Side-chain replacements in a minibinder against a limonene-1,2-epoxide hydrolase domain-containing protein

The target is a limonene-1,2-epoxide hydrolase domain-containing protein from Betaproteobacteria.

Target sequence: MQSTLEQRNIDIVRNFCADWSKCSNQALLPYFTEDAVYHNMPWAPLKGHQAIGDFLAPFWSMLDSITFDVLNIAANGAVIFTERVDYFRFKNGGKLDLPVNGVFELNAEGKITQWREYWDLADWIKQGGPAG

Starting minibinder sequence: LKAKKKEVDKLVKEVEEMVEEDDGELDEELKNLLRRLNNYYDYFSDAVKIYEKRLKSPDQPPSSSLVQRLREVYPLIKELAEEVMEKLKKRKKQ

Co-folded model of the target and the binder:
């Protein structure tokens, strides 16, 4: 059973995942605290809106679409776990289907303070993923 | 950074010309290498544009993460371009 707070946190993370289809820093950065850490585990962590935004911005012009397909989601208090497949479709015709486990930590206001992404770097490279 | 961007543009153009000169159907390995090269190049090019825009804007300077990304992607583009060109040269000899 999940608390009302846990359900709110789940809803926030679902909305965040869905909003990735907007391919927009303006849509996504407000989900993060000013000093949030976004960490794709194969790469160095990114701290703050500037770093996160600069990492993401080059992707938006390359993509036809991106979809986070959330397969399973669970909460333990303010820590939210997702199992997903992220579908990247590039304007140049490239395709990348990436299985991901993501862990989100939210503060009391429902903002993301930590986001850790666990996925297979070799799979990313094999499917043509750009550097991070 | 302008010099590295010009170098990268020249390399990608050379690869594109070699692909146009190749009359045969490219195998899947070479297609995947080209796709990777193009994705790294597009990412690098867009990141350079962001960097240059930020240099002109005192309110939003480039982050250390952006600079580090440019440093990491540049050699990968060179390595991929060289690998693709070498494979295309071998195909002409067959």
């Amino acid at each position: 059973m999940q608390s009302t707070l846990e359900q709110r946190n789940i809803d926030i993370v679902r909305n965040f995942c869905a909003d990735w289809s907007k391919c927009s820093n303006q849509a996504l950065l407000p989900y993060f605290t000013e000093d949030a850490v976004y960490h794709n585990m194969p790469w160095a962590p990114l701290k703050g809106h500037q770093a996160i935004g600069d990492f993401l911005a080059p992707f938006w012009s390359m993509l036809d679409s991106i979809t986070f397909d959330v397969l399973n989601i669970a909460a333990n208090g303010a820590v939210i776990f997702t199992e997903r497949v992220d579908y990247f479709r590039f304007k140049n015709g490239g395709k990348l289907d990436l299985p991901v486990n993501g862990v989100f930590e939210l503060n009391a206001e429902g903002k993301i303070t930590q986001w850790r992404e666990y996925w297979d770097l070799a799979d990313w490279i094999k499917q043509g993923g750009p550097a991070g | 950074l302008k010099a590295k961007k010009k170098e990268v543009d020249k390399l990608v153009k050379e690869v594109e010309e070699m692909v146009e000169e190749d009359d045969g159907e490219l195998d899947e390995e070479l297609k995947n290498l080209l796709r990777r090269l193009n994705n790294y190049y597009d990412y690098f090019s867009d990141a350079v544009k962001i960097y240059e825009k930020r240099l002109k804007s005192p309110d939003q300077p480039p982050s250390s993460s952006l600079v580090q990304r440019l440093r990491e992607v540049y050699p990968l583009i060179k390595e991929l371009a060289e690998e693709v060109m070498e494979k295309l040269k071998k195909r002409k000899k067959q």

All structures and binding outcomes described here come from computation, not from measurement.

The first mutant carries p.Arg69Asn, in helix 3 of the binder, and scores far below the starting design, which serves as the reference until a mutant surpasses it. Arg69 lies against Phe55 and Gly132 of the target. The mutant cannot be placed reliably on the target, so its contacts are unknown. Asparagine is much shorter than arginine and has no charge, and either difference could account for the loss.

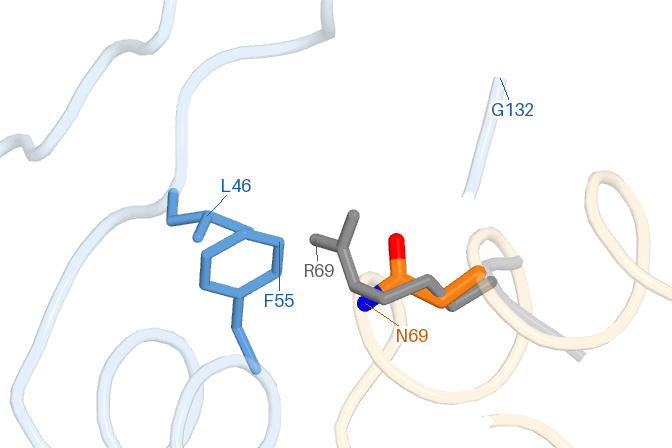
The binder replacement p.Arg69Asn, with the old side chain in gray, the new one in orange and target residues Leu46, Phe55 and Gly132 in blue. In every panel, a dashed line is a polar contact in that particular model; the discussion ignores those that don't recur across predictions.

At the same position, p.Arg69Leu is predicted to weaken binding greatly. Leucine could in principle offer target Phe55 a hydrophobic surface, as the stem of arginine does, but no dependable complex emerges. A nonpolar side chain of this length appears to be no substitute for the long, charged one.

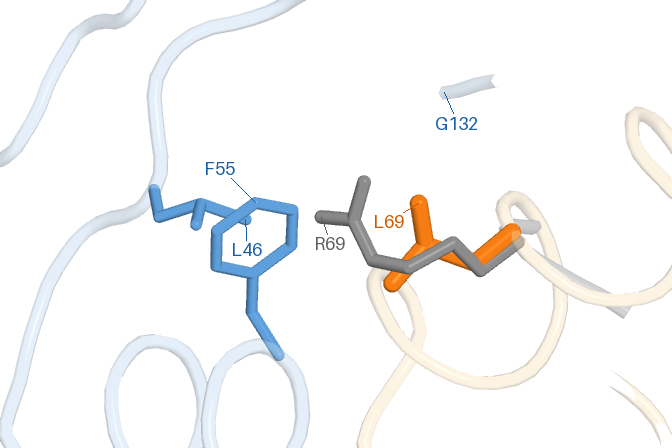
Close-up of p.Arg69Leu with Leu46, Phe55 and Gly132 of the target.

In helix 2, p.Ile50Phe is strongly disfavored by the calculation. Ile50 of the reference rests against Ala57 and Pro58, small nonpolar residues on a target helix. Such a surface suits a compact aliphatic side chain, and a rigid phenyl ring may be too bulky for it, although the mutant's position is too uncertain to show a clash.

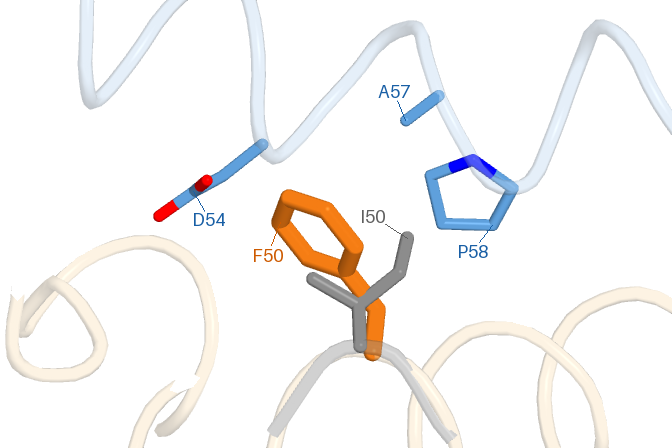
The site of p.Ile50Phe beside target residues Asp54, Ala57 and Pro58.

The helix 3 replacement p.Ser65Ala is predicted to impair binding. Ser65 only grazes Leu46 and Ala51 of the target, and alanine is normally well suited to a helix, yet the mutant has no well-defined binding mode. These marginal contacts do not explain the cost of removing the hydroxyl group.

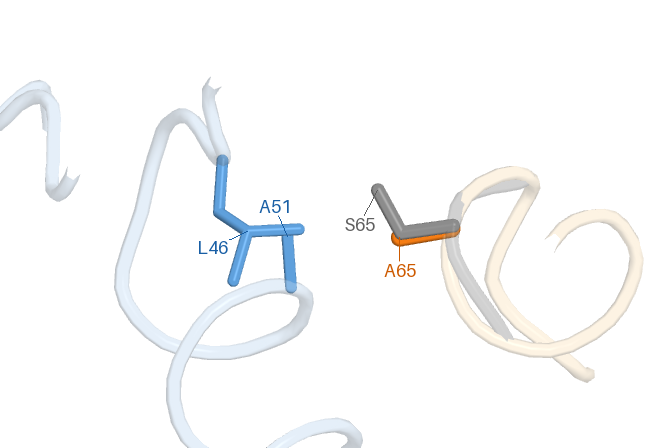
Target residues Leu46 and Ala51 shown with p.Ser65Ala.

With p.Tyr43Ile, in helix 2, the design scores far below the reference. Tyr43 hydrogen bonds to the backbone of target Phe55 while its ring sits among target Pro58, Phe59, Met62 and Pro130, so it engages both a helix and the C-terminal loop. Isoleucine has no hydroxyl group and offers less reach and flat surface. No trustworthy arrangement is found for the mutant, probably because polar and nonpolar interactions are sacrificed together.

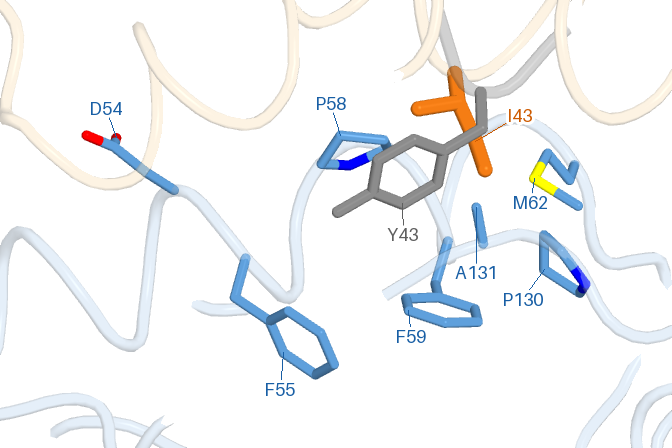
View of p.Tyr43Ile with target residues including Phe55, Pro58, Phe59, Met62 and Pro130.

One turn earlier in that helix, p.Asn39Ser is predicted to impair binding severely. Asn39 touches target Met62 and hydrogen bonds to target Asn92 and the backbone of Gly128, bridging separate loops. Serine is also polar, but its short side chain presumably cannot span the same partners. The calculation leaves the placement of this mutant unresolved.

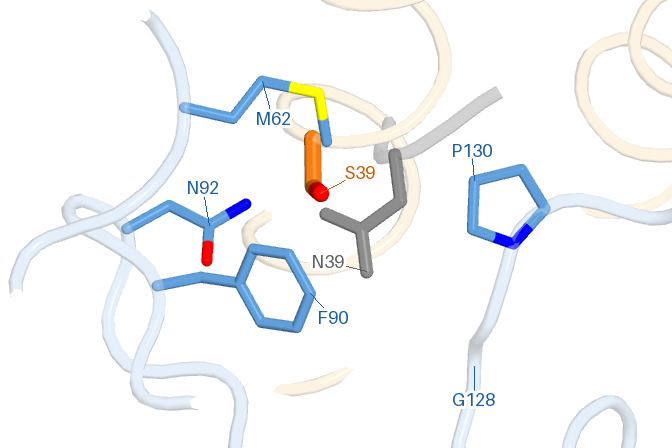
The replacement p.Asn39Ser amid target residues Met62, Phe90, Asn92, Gly128 and Pro130.

The mutant bearing p.Arg35Pro, also in helix 2, scores below the reference. Arg35 lies against target Gly94, whereas no contacts can be assigned with confidence to the proline. Because proline lacks the backbone amide hydrogen that a helix uses for its own bonding, the penalty may reflect a disturbed helix as much as a lost contact.

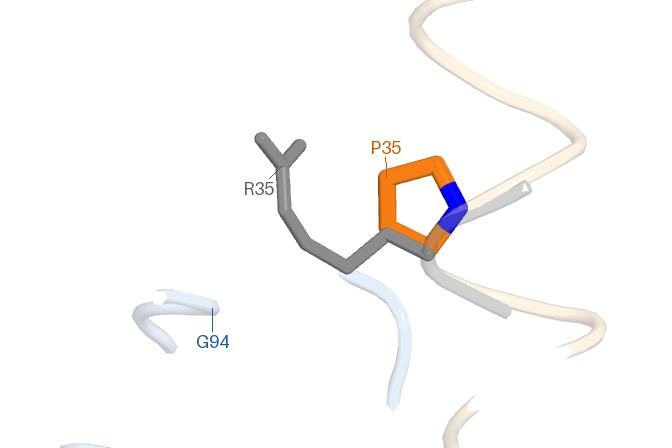
Close-up of p.Arg35Pro and target Gly94.

In helix 3, p.Glu72Asp is disfavored by the calculation. Glu72 makes only glancing contact with Gly132, the last residue of the target chain, and the mutant gives no reliable complex. Aspartate keeps the negative charge, holds it closer to the backbone and is a poorer helix former. Those properties may matter, but the contact alone offers little explanation.

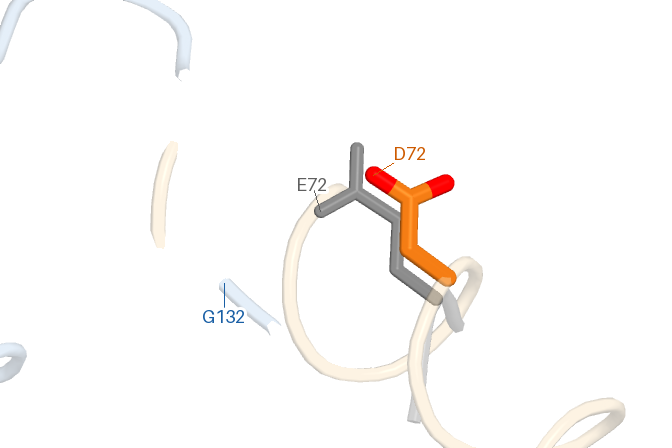
The site of p.Glu72Asp next to target Gly132.

The replacement p.Arg69Tyr is predicted to weaken binding sharply. An aromatic ring might be expected to take over the contact between Arg69 and target Phe55, with a hydroxyl group available for target Gly132. No such arrangement is credibly modelled, which suggests that size and hydrogen-bonding capacity do not reproduce what arginine supplies.

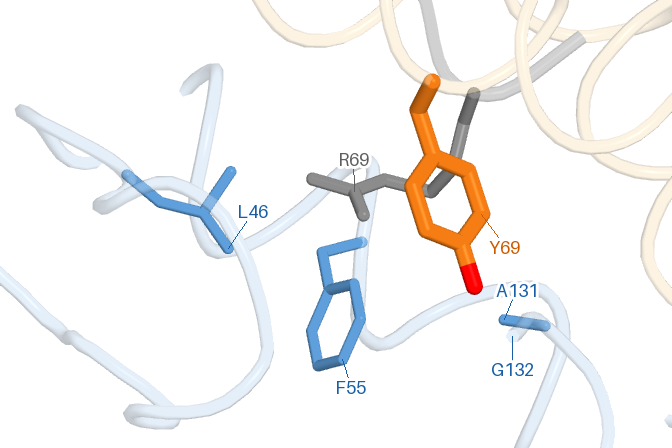
View of p.Arg69Tyr with target residues Leu46, Phe55, Ala131 and Gly132.

Back in helix 2, p.Asp42Phe scores below the reference. Asp42 adjoins target Met62, and methionine often pairs well with aromatic rings, but the mutant's orientation on the target remains uncertain. The position may favor a small or polar side chain. A hydrophobic neighbor on the target does not guarantee a gain from a large hydrophobic residue on the binder.

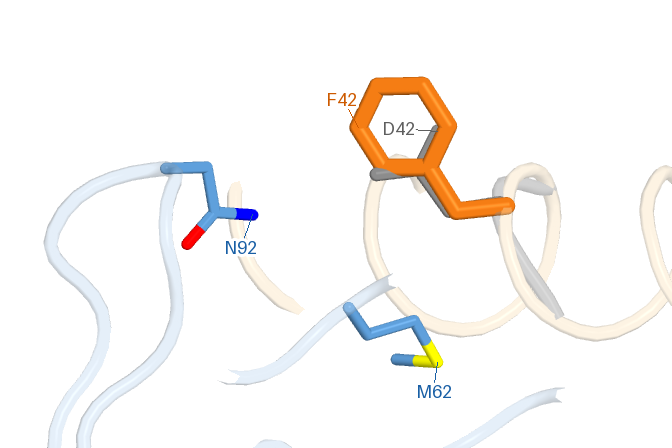
Target residues Met62 and Asn92 shown with p.Asp42Phe.

The helix 3 replacement p.Leu66Ile is heavily disfavored by the calculation. Leu66 leans against target Asp54, and its isomer yields no dependable binding mode. Isoleucine branches closer to the backbone, which could disturb the helix or its fit against neighboring residues, but the target contact does not account for so large an effect.

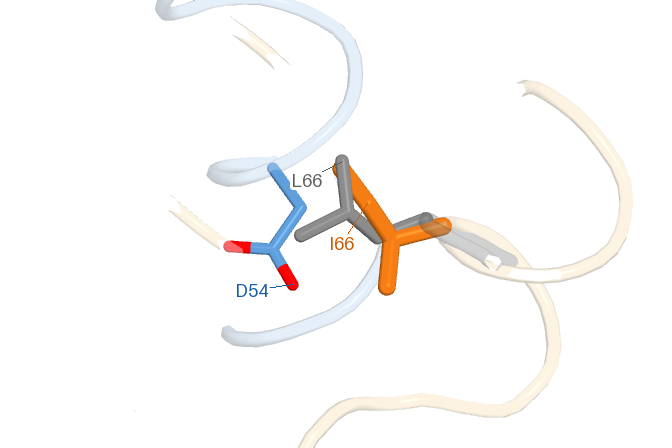
The replacement p.Leu66Ile beside target Asp54.

With p.Arg69Phe, the binder scores far below the reference, which is still the starting design. No firm counterpart is found for the contacts of Arg69 with target Phe55 and Gly132. Asparagine, leucine, tyrosine and phenylalanine differ widely, yet all remove the positive charge. The guanidinium group is therefore a likely requirement, perhaps because it complements the carboxylate expected where the target chain ends.

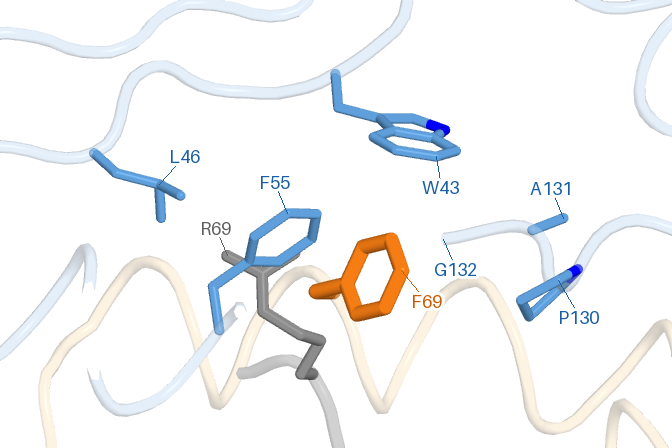
Close-up of p.Arg69Phe with target residues Trp43, Leu46, Phe55, Pro130, Ala131 and Gly132.

The charge reversal p.Glu72Lys is predicted to improve binding, and this mutant becomes the reference. Glu72 only brushes target Gly132, and Lys72 has no persistent target contact in this model. Elsewhere, binder Ile50 exchanges its contact with target Ala57 for one with Asp54, while binder Ser63 loses its hydrogen bond to that aspartate and Leu66 no longer touches it. These shifts do not clearly explain the gain. A positive charge near the target's C terminus may be more favorable than a negative one, a reading compatible with the result for aspartate at this position.

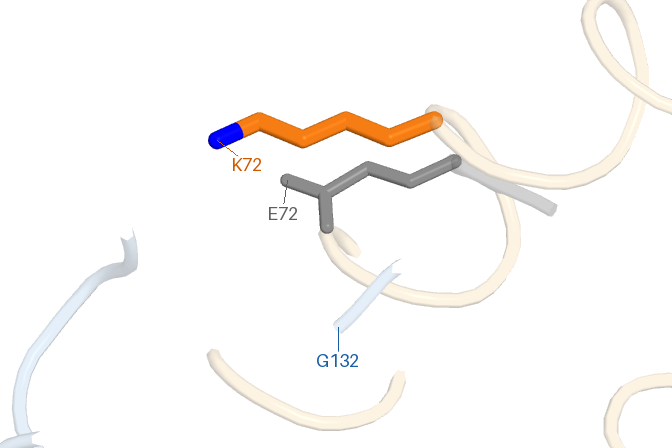
The site of p.Glu72Lys with target Gly132.

Added to this background, the adjacent replacement p.Val73Asn is predicted to strengthen binding greatly. Val73 simply touches target Ala131, whereas Asn73 preserves that contact and also hydrogen bonds to the alanine's backbone. A loop of small residues leaves its peptide groups accessible, and an amide can engage them as valine cannot, which is the likely source of the gain. The reference now carries both Lys72 and Asn73.

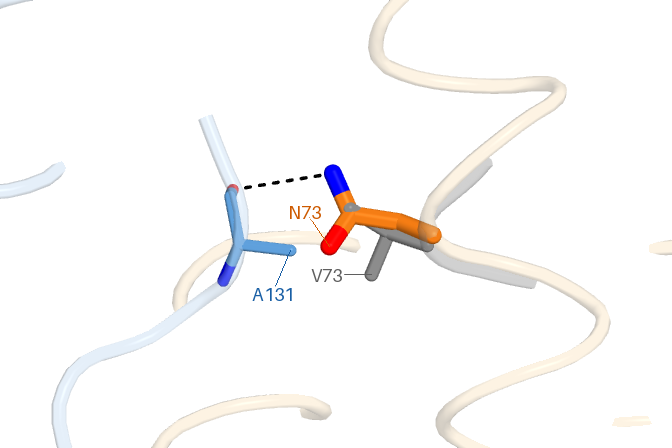
View of p.Val73Asn and target Ala131.

In helix 2, p.Tyr40His scores about level with the reference and is not retained. Tyr40 lies along target Gly129 and Pro130. Histidine keeps the proline contact, gives up the glycine and forms a hydrogen bond to the backbone of target Ala131. Either ring apparently serves against the proline, and the new bond may merely offset the lost surface.

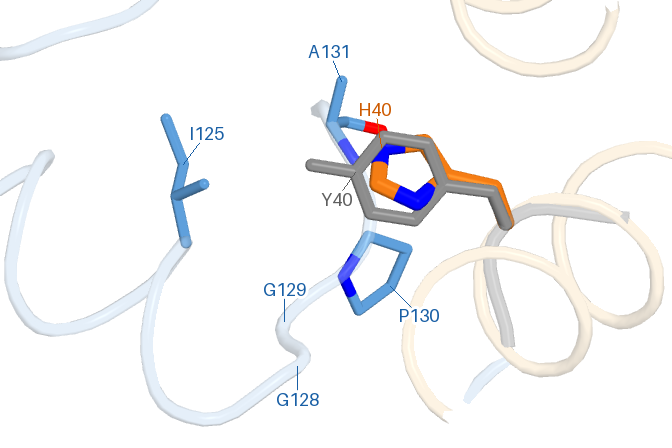
The replacement p.Tyr40His with target residues Ile125, Gly128, Gly129, Pro130 and Ala131.

The mutant with p.Arg35Gln shows essentially unchanged predicted binding, so arginine stays. In the current reference, Arg35 only skims target Asn92 and Gly94, while glutamine hydrogen bonds to the former and rests against the latter. Closer contact at this edge seems to be worth little. The tolerance of glutamine also suggests that the earlier proline penalty arises from the backbone and not from loss of charge, although the backgrounds differ.

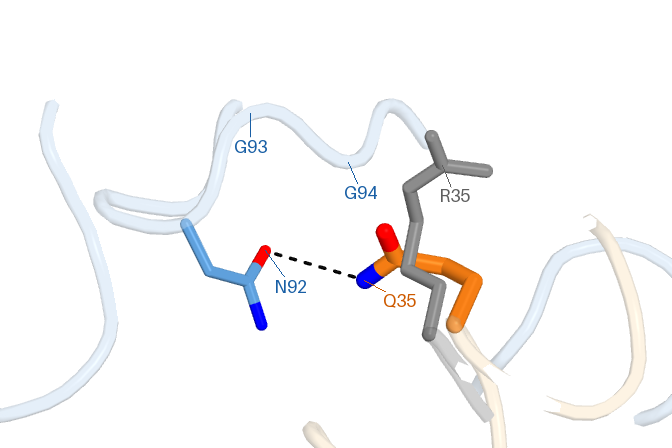
Target residues Asn92, Gly93 and Gly94 shown with p.Arg35Gln.

Further along helix 2, p.Asp46Asn is favored by the calculation and is incorporated into the reference. Asp46 contacts target Pro58 and hydrogen bonds to target Ser61. Asn46 retains both interactions and adds a hydrogen bond to the backbone of Pro58. The two side chains are nearly identical in shape, but the amide can donate hydrogen to a backbone carbonyl and the carboxylate cannot. That probably underlies the improvement, with removal of the negative charge as a possible contributor.

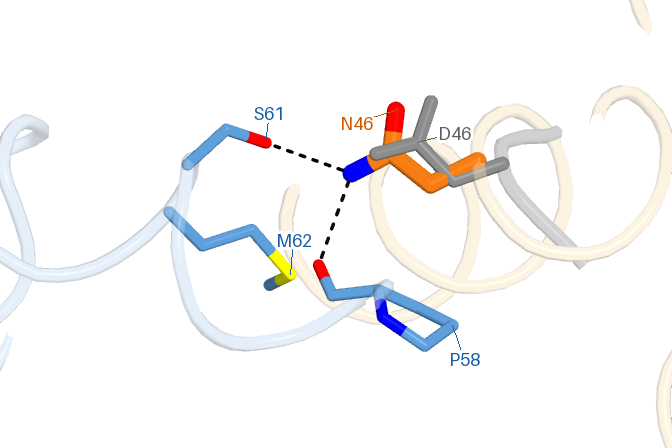
Close-up of p.Asp46Asn with target residues Pro58, Ser61 and Met62.

In the same helix, p.Arg54Tyr is neither favored nor disfavored by the calculation, and the reference is kept. Binder Arg54 touches target Gln50 and forms a salt bridge with target Asp54. Tyrosine contacts and hydrogen bonds to both, and binder Gln60 gains a hydrogen bond to target Gln50. The new polar interactions appear roughly to compensate for the lost ion pair.

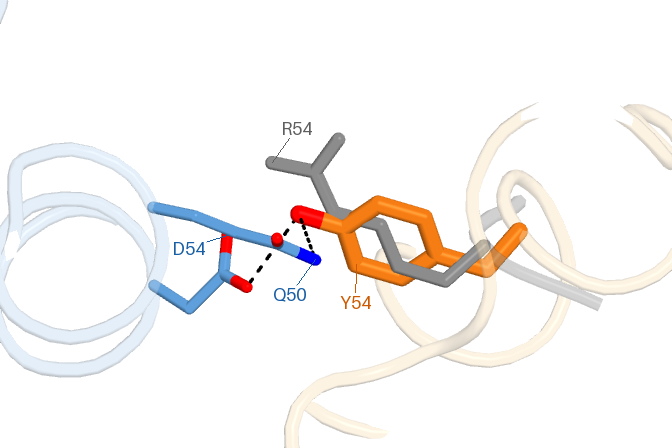
The site of p.Arg54Tyr beside target residues Gln50 and Asp54.

The helix 2 replacement p.Asn38Ser leaves predicted binding about the same and is not carried forward. Asn38 scarcely reaches target Asn92, whereas serine hydrogen bonds to it, and the neighboring binder residue Asn39 gains a contact with target Phe90. A hydrogen bond at the rim of an interface competes with water, which may be why it brings no net benefit here.

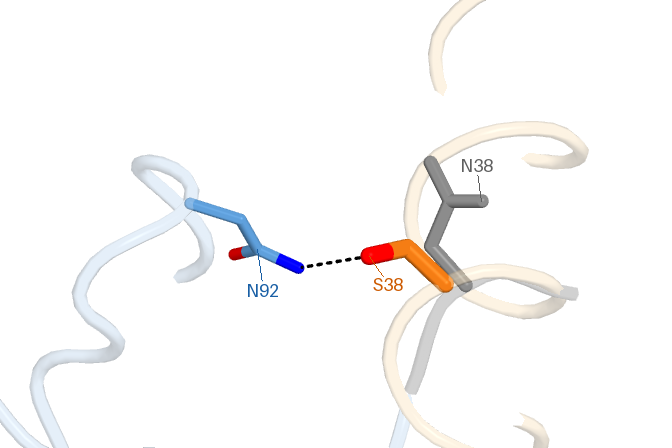
View of p.Asn38Ser and target Asn92.

The best design overall combines p.Glu72Lys, p.Val73Asn and p.Asp46Asn. It scores far above the starting design, and its interface is predicted with confidence. In this model, binder Lys72 hydrogen bonds to the backbone of target Gly132, an interaction not seen consistently when the lysine is first introduced, and the backbone of binder Pro61 hydrogen bonds to target Gln50.

Final minibinder sequence: LKAKKKEVDKLVKEVEEMVEEDDGELDEELKNLLRRLNNYYDYFSNAVKIYEKRLKSPDQPPSSSLVQRLRKNYPLIKELAEEVMEKLKKRKKQ

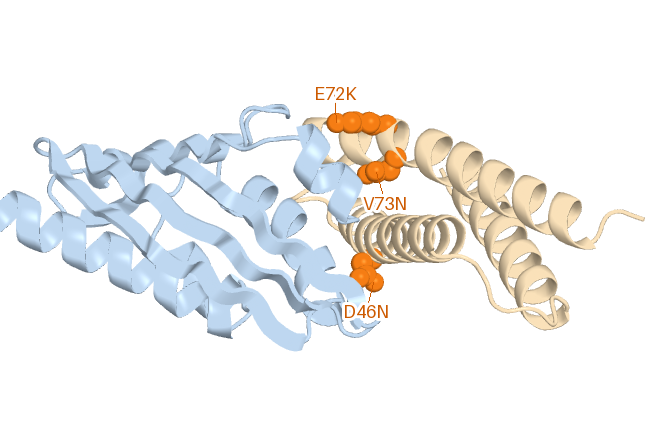
The whole final complex, with the target in pale blue, the binder in pale orange and the side chains that differ from the starting design as orange spheres.

Taken together, the predictions favor a binder that covers the target's nonpolar patch around Pro58, Phe59, Met62 and Pro130 and supplies hydrogen bonds to the nearby backbone. On binder helix 2, this calls for tyrosine at position 43, asparagine at 39 to bridge the target loops, asparagine in preference to aspartate at 46, and a compact aliphatic residue such as isoleucine at 50. On helix 3, facing the target's C terminus, the favored residues are arginine at 69, lysine instead of an acidic residue at 72, and asparagine at 73, which gives the largest single predicted gain.

The calculations tolerate Gln35, Ser38, His40 or Tyr54 in the binder, but their new hydrogen bonds bring no clear advantage. They argue against uncharged residues at 69, shorter side chains at 39 and 43, phenylalanine at 42 or 50, and proline at 35. They also favor keeping binder Ser65 and Leu66, where even conservative replacements are predicted to weaken binding.